# Mutating a nanobody against a RelE/ParE family toxin

The target is a type II toxin-antitoxin system RelE/ParE family toxin: MFTVMLHVDVASELASLPPTVRAKMIRLIDKLKINATALREPDSKPLGAGLFEIRTMGTEPGRGLYVYQKGKTIYLLRVFIKKTQKTPKQEMMLAFERLEEMLNEQEN

The starting nanobody, numbered sequentially rather than by an antibody scheme, is: QVQLVESGGGLVQAGGSLRLSCAASGFTVSTRNTAWFRRAPGKEREFVAAIIARGGSTFYTDSVKGRFTISRDHAKNTVSLQMNSLRPEDTAVYYCATFDSRPYEEYWGQGTRVTVSA

In silico complex, binder last:
Amino acid sequence: MFTVMLHVDVASELASLPPTVRAKMIRLIDKLKINATALREPDSKPLGAGLFEIRTMGTEPGRGLYVYQKGKTIYLLRVFIKKTQKTPKQEMMLAFERLEEMLNEQEN
Amino acid sequence: QVQLVESGGGLVQAGGSLRLSCAASGFTVSTRNTAWFRRAPGKEREFVAAIIARGGSTFYTDSVKGRFTISRDHAKNTVSLQMNSLRPEDTAVYYCATFDSRPYEEYWGQGTRVTVSA
């Protein structure tokens, strides 16, 4: 069992998803809570640098960026709709920025 | 205007070290996230390392973790990549890039070539 902690902006990002994408994303988050290490492609994919991506399928594919932390904890850092062949560089950098924010909050 | 100029590339034998430098102008290195990417022949650019502006946190792709160190020097306005224990698979053109999130903007240097011989 994993504890999934959301960055403060992720809750609103989930709420902004189209309802069917949001439902699929919530199911994937529940799978992370139950047994994150059992997820395989196409549901989850490593991106490198400790970053992982949960993925919904369909005409408006959803993505969630997450990392493992100590104590069977997962930080969910970013949720978005993949629009085109747009590079994940922008999303990776935002995820790293949010991870830093969450790590700094734990220090206090 | 934002500019990034990489230097320090060259030819080195496996097991050796190089230090790449990225000189920034048009912004200070404390205000933007900065990263190194690399492109091996015939491949797409891949992420190598990043340093986050606000807290200075660093992130590395798995294959370089423990061997490469990204750092920044506020006085020189540079970001550096110390590359130790180099391997032939590290051979690539290395690019320095800076990123802004609001609005999204990215700027890239021209690249510096690193060749690691067996």
């Amino acid at each position: 069992m994993f504890t999934v902690m959301l960055h403060v902006d992720v809750a609103s990002e989930l709420a902004s998803l189209p309802p069917t994408v949001r439902a699929k994303m919530i199911r994937l988050i529940d799978k992370l809570k139950i047994n994150a290490t059992a997820l395989r492609e196409p549901d989850s994919k490593p991106l490198g640098a400790g970053l992982f991506e949960i993925r919904t399928m369909g005409t408006e594919p959803g993505r969630g960026l997450y990392v493992y932390q100590k104590g069977k904890t997962i930080y969910l850092l970013r949720v978005f709709i993949k629009k085109t062949q747009k590079t994940p560089k922008q999303e990776m950098m935002l995820a790293f920025e949010r991870l830093e924010e969450m790590l700094n909050e734990q220090e206090n | 205007q934002v500019q990034l100029v990489e230097s320090g590339g060259g030819l080195v034998q496996a097991g050796g070290s190089l230090r790449l430098s990225c000189a920034a102008s048009g912004f200070t290195v404390s205000t933007r996230n900065t990263a190194w990417f690399r492109r091996a022949p015939g491949k797409e650019r891949e992420f190598v390392a990043a340093i986050i502006a606000r807290g200075g946190s660093t992130f590395y792709t798995d294959s370089v973790k423990g061997r490469f160190t990204i750092s920044r020097d506020h006085a020189k306005n540079t970001v550096s990549l110390q590359m130790n224990s180099l391997r032939p698979e590290d051979t690539a053109v290395y690019y320095c890039a800076t990123f802004d999130s609001r609005p999204y903007e990215e700027y890239w240097g021209q690249g510096t070539r690193v060749t690691v011989s067996a």

All structures and binding effects here are computed predictions, not measurements.

## Trial 1: F59->Y + S101->L

Binder F59, in CDR2, rests against target F96 and L99, while S101, in CDR3, only grazes target E97. When F59->Y + S101->L is introduced into the starting design, our incumbent, predicted binding weakens.

Y59 keeps both partners and L101 meets target L94 and E97. Binder Y60 gains a backbone hydrogen bond with target A49, and binder E106 a salt bridge with target K89. However, binder I52 leaves target E97, and G56 and S57 lose their backbone hydrogen bonds to target E100, which may outweigh the gains.

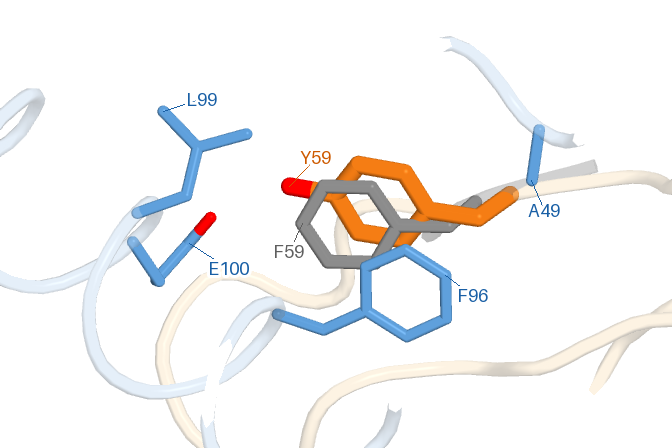
F59->Y with target A49, F96, L99 and E100, showing the old side chain in gray, the new in orange and the target's residues in blue. Each close-up shows one of several predicted models, with close polar atoms joined by dashes; the description keeps to bonds found in a majority of the models.

## Trial 2: N33->L + F59->I

Binder N33, in CDR1, brushes target E97, and F59 covers target F96 and L99. With this pair, modelled binding deteriorates sharply relative to the incumbent.

No reliable complex emerges. Leucine cannot hydrogen-bond to glutamate through its side chain, and isoleucine lacks the ring's reach, so either could be responsible.

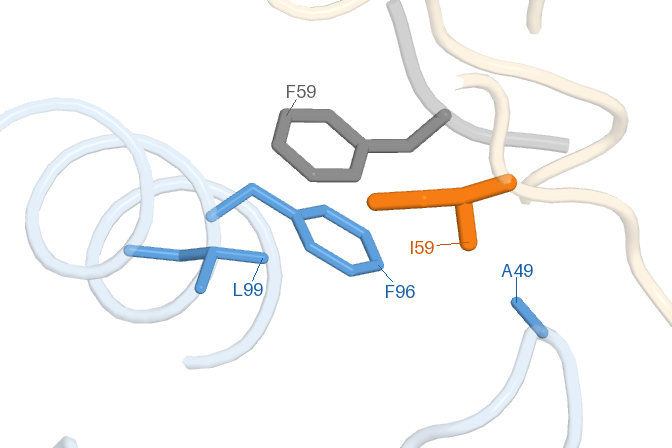
F59->I with target A49, F96 and L99.

## Trial 3: I52->R + R54->K

In CDR2, binder I52 nestles against target F96, E97 and E100, and R54 forms a salt bridge with target E101. The resulting nanobody is predicted to be a far looser binder than the incumbent.

Its placement is uncertain. Arginine might seem suited to the nearby glutamates, but it probably fits poorly where a compact hydrophobic residue meets target F96.

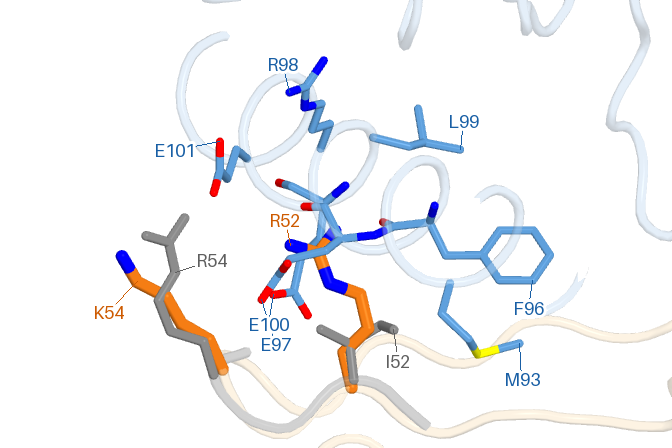
I52->R + R54->K laid onto the earlier pose, with target F96, E97, E100 and E101.

## Trial 4: F59->Y + F99->H

Binder F59 touches target F96 and L99, and F99, in CDR3, lies against target K89 and M93. When both are replaced, computed binding is greatly weakened.

There is no dependable pose to inspect. Y59 still allowed one in trial 1, so suspicion falls on placing a polar histidine against the target's methionine, though that mutation is not tested alone.

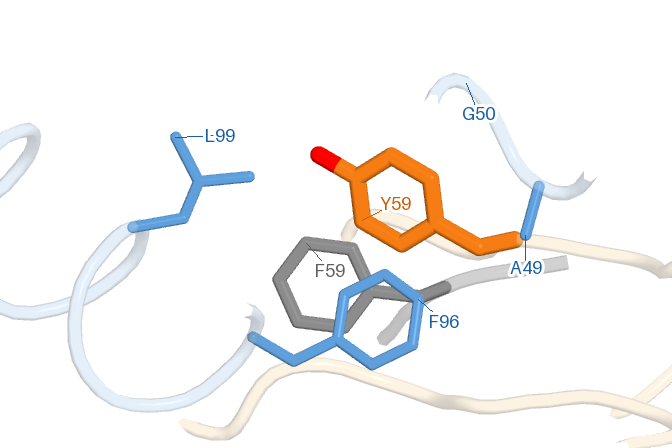
F59->Y with target A49, G50, F96 and L99.

## Trial 5: I52->H + S57->K

Binder I52 contacts target F96, E97 and E100, while S57 hydrogen-bonds to that same E100 through both backbone and side chain. Relative to the incumbent, predicted binding falls steeply.

The variant finds no convincing position. Histidine makes a packing site more polar and lysine removes a short hydrogen-bond donor, so both plausibly disturb the fit around target E100.

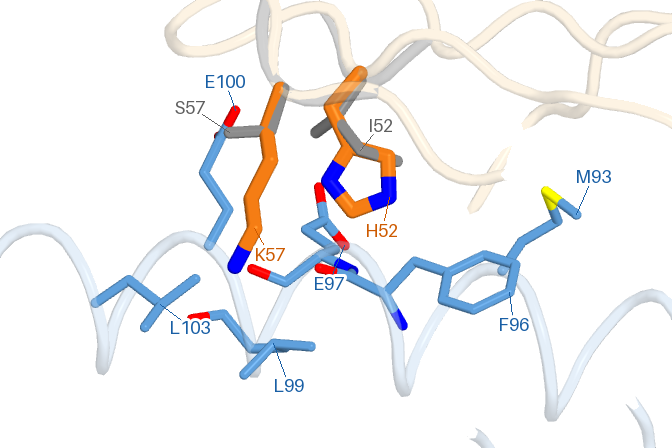
I52->H + S57->K laid onto the earlier pose, with target F96, E97 and E100.

## Trial 6: N33->S + E105->K

Binder N33 hardly reaches target E97, and E105, in CDR3, has no stable partner on the target. This variant is predicted to bind more tightly than the incumbent, and replaces it.

S33 hydrogen-bonds to target E97, and binder F99 adds contact with target Q90. The small hydroxyl seems well placed for the glutamate. K105 makes no lasting contact, but reversing its charge may help near a glutamate-rich helix, so the credit cannot be divided.

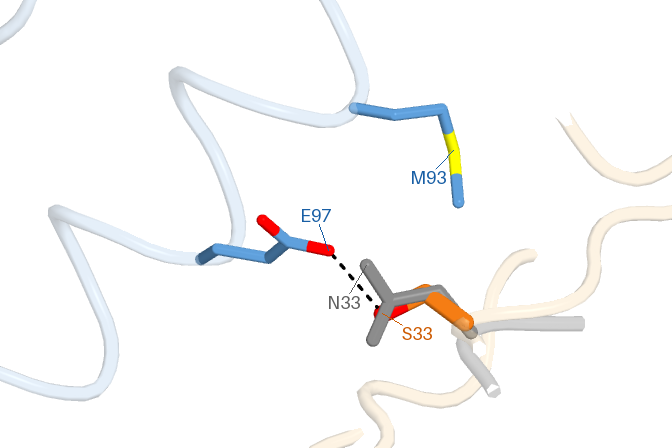
N33->S with target M93 and E97.

## Trial 7: I52->Y + G55->S

Binder I52 sits against target F96, E97 and E100, and the G55 backbone hydrogen-bonds to target E100. When these mutations enter the incumbent, modelled binding is much weaker.

The nanobody docks differently: Y52 touches target D9 and E13, hydrogen-bonding to the latter, and S55 has no steady partner. The original site may not accommodate tyrosine's bulk, or the loop may need glycine's flexibility.

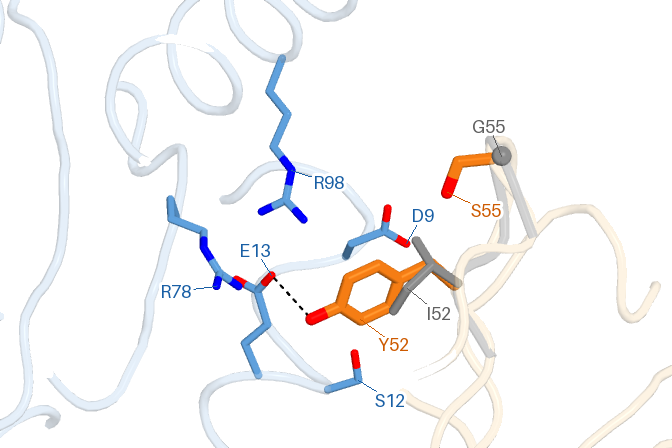
I52->Y + G55->S, with the old binder laid onto the new pose, near target D9, S12 and E13.

## Trial 8: T31->S + R54->K

Binder T31, in CDR1, makes no persistent target contact, while R54 pairs with target E101. Relative to the incumbent, predicted binding improves, and both mutations are carried forward.

S31 also lacks a partner, and K54 gives up the salt bridge and merely skims target E100. The contacts do not explain the gain, but they suggest that this bridge is dispensable and that I52->R was the main problem in trial 3.

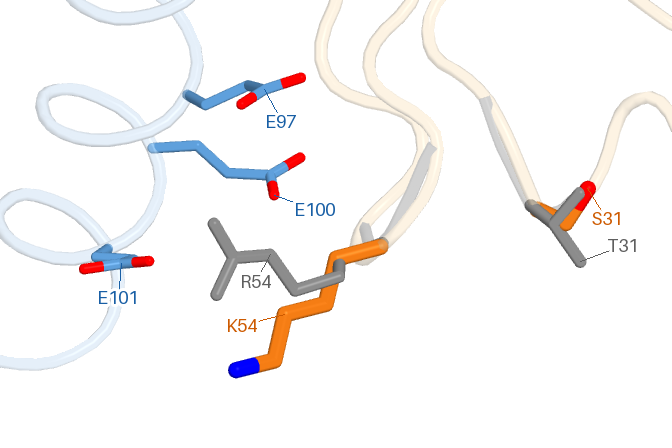
T31->S + R54->K with target E97, E100 and E101.

## Trial 9: G56->D + F99->M

The backbone of binder G56 hydrogen-bonds to target E100, and F99 lies across target K89, Q90 and M93. The result is expected to be a much looser binder than the incumbent.

No trustworthy pose is found. Aspartate could repel target E100 or strain the glycine-rich turn, and flexible methionine may replace the ring poorly.

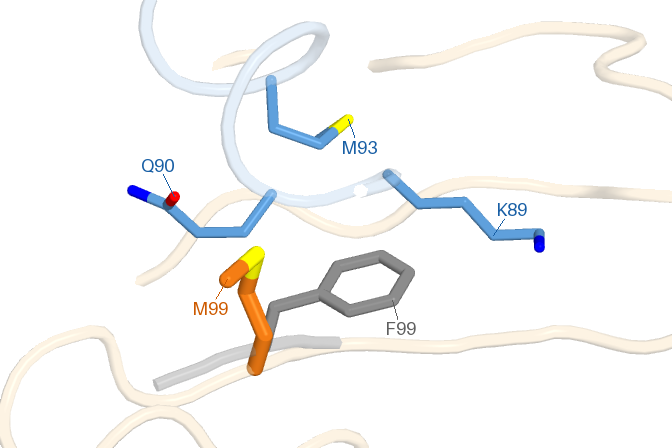
F99->M laid onto the earlier pose, with target K89, Q90 and M93.

## Trial 10: S57->G + Y104->L

Binder S57 holds target E100 by backbone and hydroxyl, and Y104, in CDR3, leans on target P88 and Q90. When both are mutated, predicted binding drops heavily.

G57 retains only the backbone bond, binder G55 loses its own bond to target E100, and L104 touches just target Q90. A loosened network around the glutamate is a likely cause.

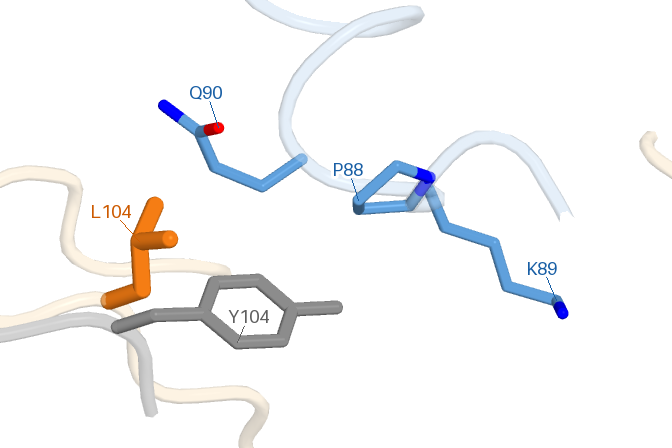
Y104->L with target P88, K89 and Q90.

## Trial 11: S57->G + F99->Y

Binder S57 bonds to target E100, while F99 contacts target K89, Q90 and M93. Against the incumbent, computed binding deteriorates severely.

G57 again keeps only its backbone bond, and Y99 touches target Q90 and M93 but not K89. Binder E44 loses a salt bridge to target K86, and binder Y104 leaves target P88. Two large losses sharing S57->G suggest that the serine matters, although neither isolates it.

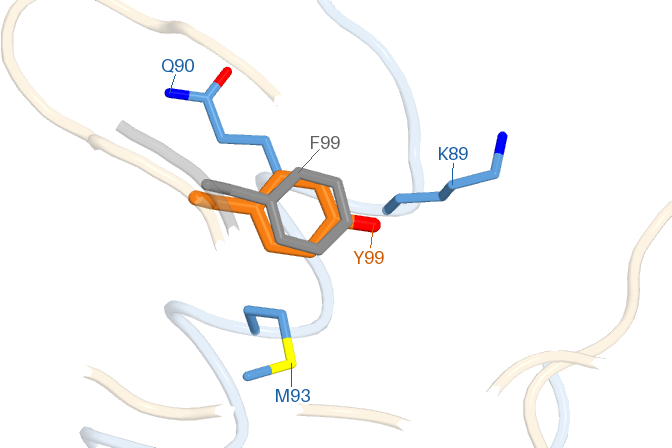
F99->Y with target K89, Q90 and M93.

## Trial 12: S33->R + K54->I

Binder S33 hydrogen-bonds to target E97, and K54 lightly touches target E100. This variant is modelled as a far looser binder than the incumbent.

It cannot be placed with confidence. Arginine may be too large for the serine's space, while isoleucine removes a positive charge near the target's glutamates.

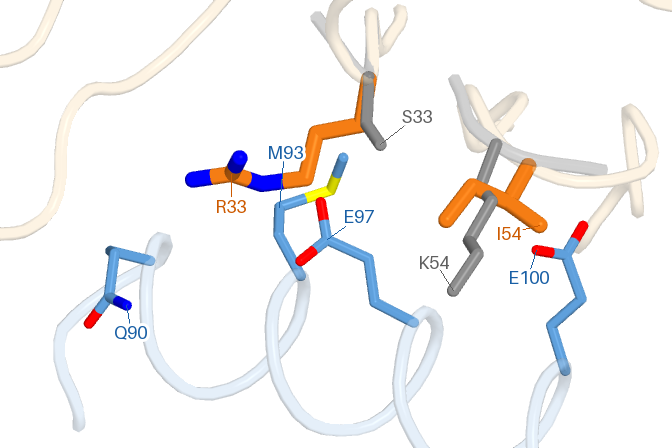
S33->R + K54->I laid onto the earlier pose, with target M93, E97 and E100.

## Trial 13: I52->Y + Y104->N

Binder I52 meets target F96, E97 and E100, and Y104 meets target P88 and Q90. When this pair is introduced, predicted binding weakens drastically.

The pose is unresolved. Asparagine offers less packing surface at 104, and every replacement of I52 has accompanied a large loss, consistent with a snug site that prefers an aliphatic residue.

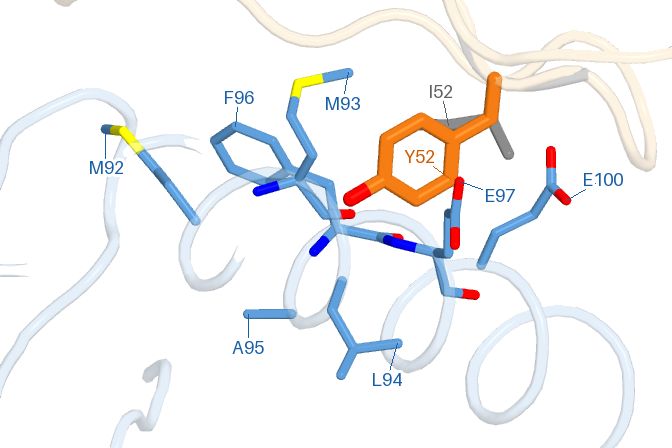
I52->Y laid onto the earlier pose, with target M93, F96, E97 and E100.

## Trial 14: S33->N + K54->S

Binder S33 bonds to target E97, while K54 makes only glancing contact with target E100. Relative to the incumbent, modelled binding declines.

N33 still hydrogen-bonds to target E97 and S54 adds a bond to target E100, but the salt bridge from binder E44 to target K86 disappears. Losing that bridge, or the lysine's charge, may cost more than the new bond provides.

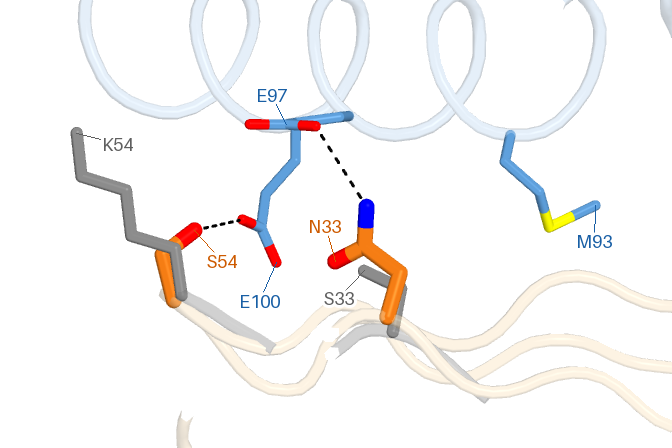
S33->N + K54->S with target M93, E97 and E100.

## Trial 15: Y104->L + E106->L

In CDR3, binder Y104 rests on target P88 and Q90, and E106 has no consistent target contact. The resulting nanobody is predicted to be a tighter binder, and becomes the incumbent.

L104 lies against target Q90, E91 and L94, and L106 against target K89 and Q90. Binder F99 trades target K89 for L94 and E97, and binder S33 settles against target E97. The leucines probably help by covering nonpolar surface, including the carbon stems of polar side chains. Y104->L also appeared in trial 10, so its companion mutation seems to matter.

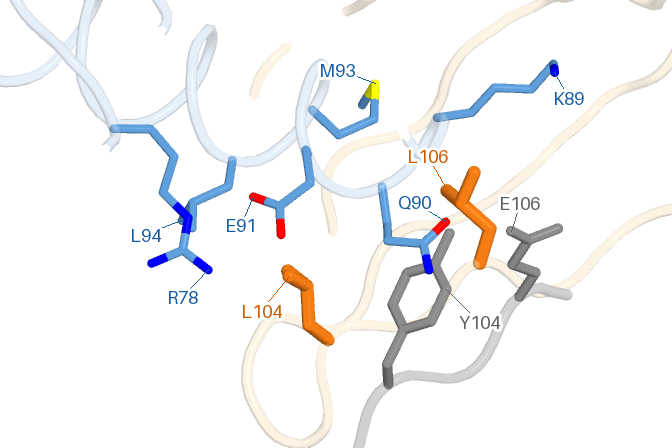
Y104->L + E106->L, with the old binder laid onto the new pose, near target K89, Q90, E91 and L94.

## Trial 16: F59->M + K105->E

Binder F59 spans target F96 and L99, and K105 now grazes target Q90. When both mutations are made in the incumbent, computed binding is weakened.

M59 reaches only target F96, E105 still grazes target Q90, and binder G55, G56 and S57 lose their backbone bonds to target E100. The phenylalanine may brace that turn, which also loosened in trial 1, though the charge reversal could contribute.

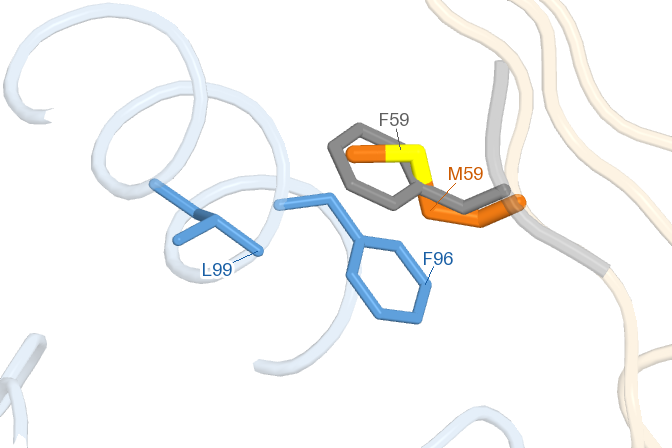
F59->M with target F96 and L99.

## Trial 17: S33->N + K105->E

Binder S33 both touches and hydrogen-bonds to target E97, while K105 brushes target Q90. With both returned to their starting residues, predicted binding falls far below the incumbent's.

N33 keeps the bond without the close packing, and E105 has no stable contact. Binder F99 loses target E97, and binder L104 loses target E91. This supports the pair from trial 6, again without separating its members.

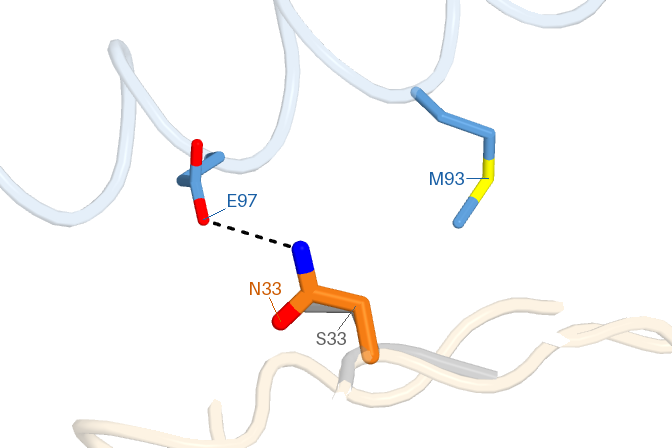
S33->N with target M93 and E97.

## Trial 18: S33->T + F99->L

Binder S33 engages target E97, and F99 covers target Q90, M93, L94 and E97. This variant is predicted to bind about as tightly as the incumbent, which stays.

T33 preserves serine's bond and packing, presumably because it is also small and carries a hydroxyl. L99 keeps only target Q90 and M93, but binder F37 gains contact with target M93, which may compensate.

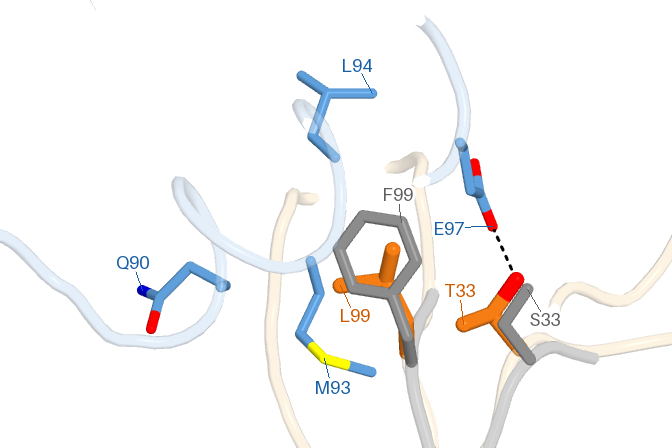
S33->T + F99->L with target Q90, M93, L94 and E97.

## T31->S + N33->S + R54->K + Y104->L + E105->K + E106->L

The best design carries the mutations from trials 6, 8 and 15, has a confidently modelled interface, and is predicted to bind far better than the start: QVQLVESGGGLVQAGGSLRLSCAASGFTVSSRSTAWFRRAPGKEREFVAAIIAKGGSTFYTDSVKGRFTISRDHAKNTVSLQMNSLRPEDTAVYYCATFDSRPLKLYWGQGTRVTVSA

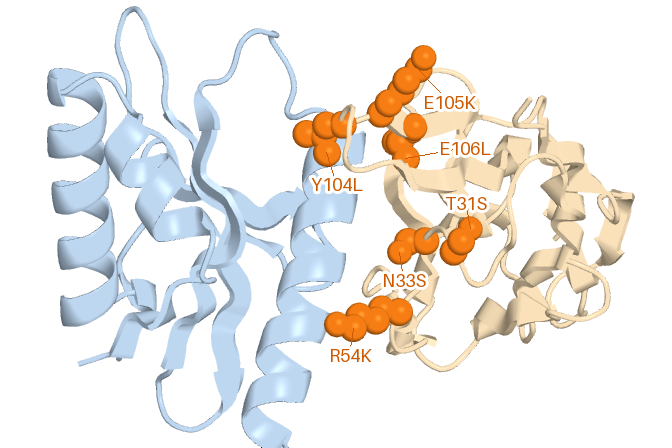
The whole final complex, with the target pale blue, the binder pale orange and the side chains that differ from the start as orange spheres.

## What this target wants

The predictions favor a binder that lays nonpolar side chains along the target's helix from K89 to E100. Binder F47, I52 and F59 gather around target F96, binder A35 and A50 meet target M93, and framework F37 and W108 contact target K89. Isoleucine at 52 and phenylalanine at 59 look worth keeping. In CDR3, the favored combination is leucine at 104 and 106 with phenylalanine at 99, where leucine is tolerated alongside T33.

Small polar groups appear to suit the target's glutamates: serine or threonine at binder 33 for target E97, and the binder's G55, G56 and S57 turn for target E100. Lysines at binder 54 and 105 accompany predicted gains despite little direct contact, and binder E44 pairs with target K86.

The predictions argue against bulky or charged residues at binder 52, leucine or arginine at 33, polar rings at 99, glutamate at 105, and changes to the turn from 55 to 57. Because every trial changes two residues, each single-position preference remains an inference.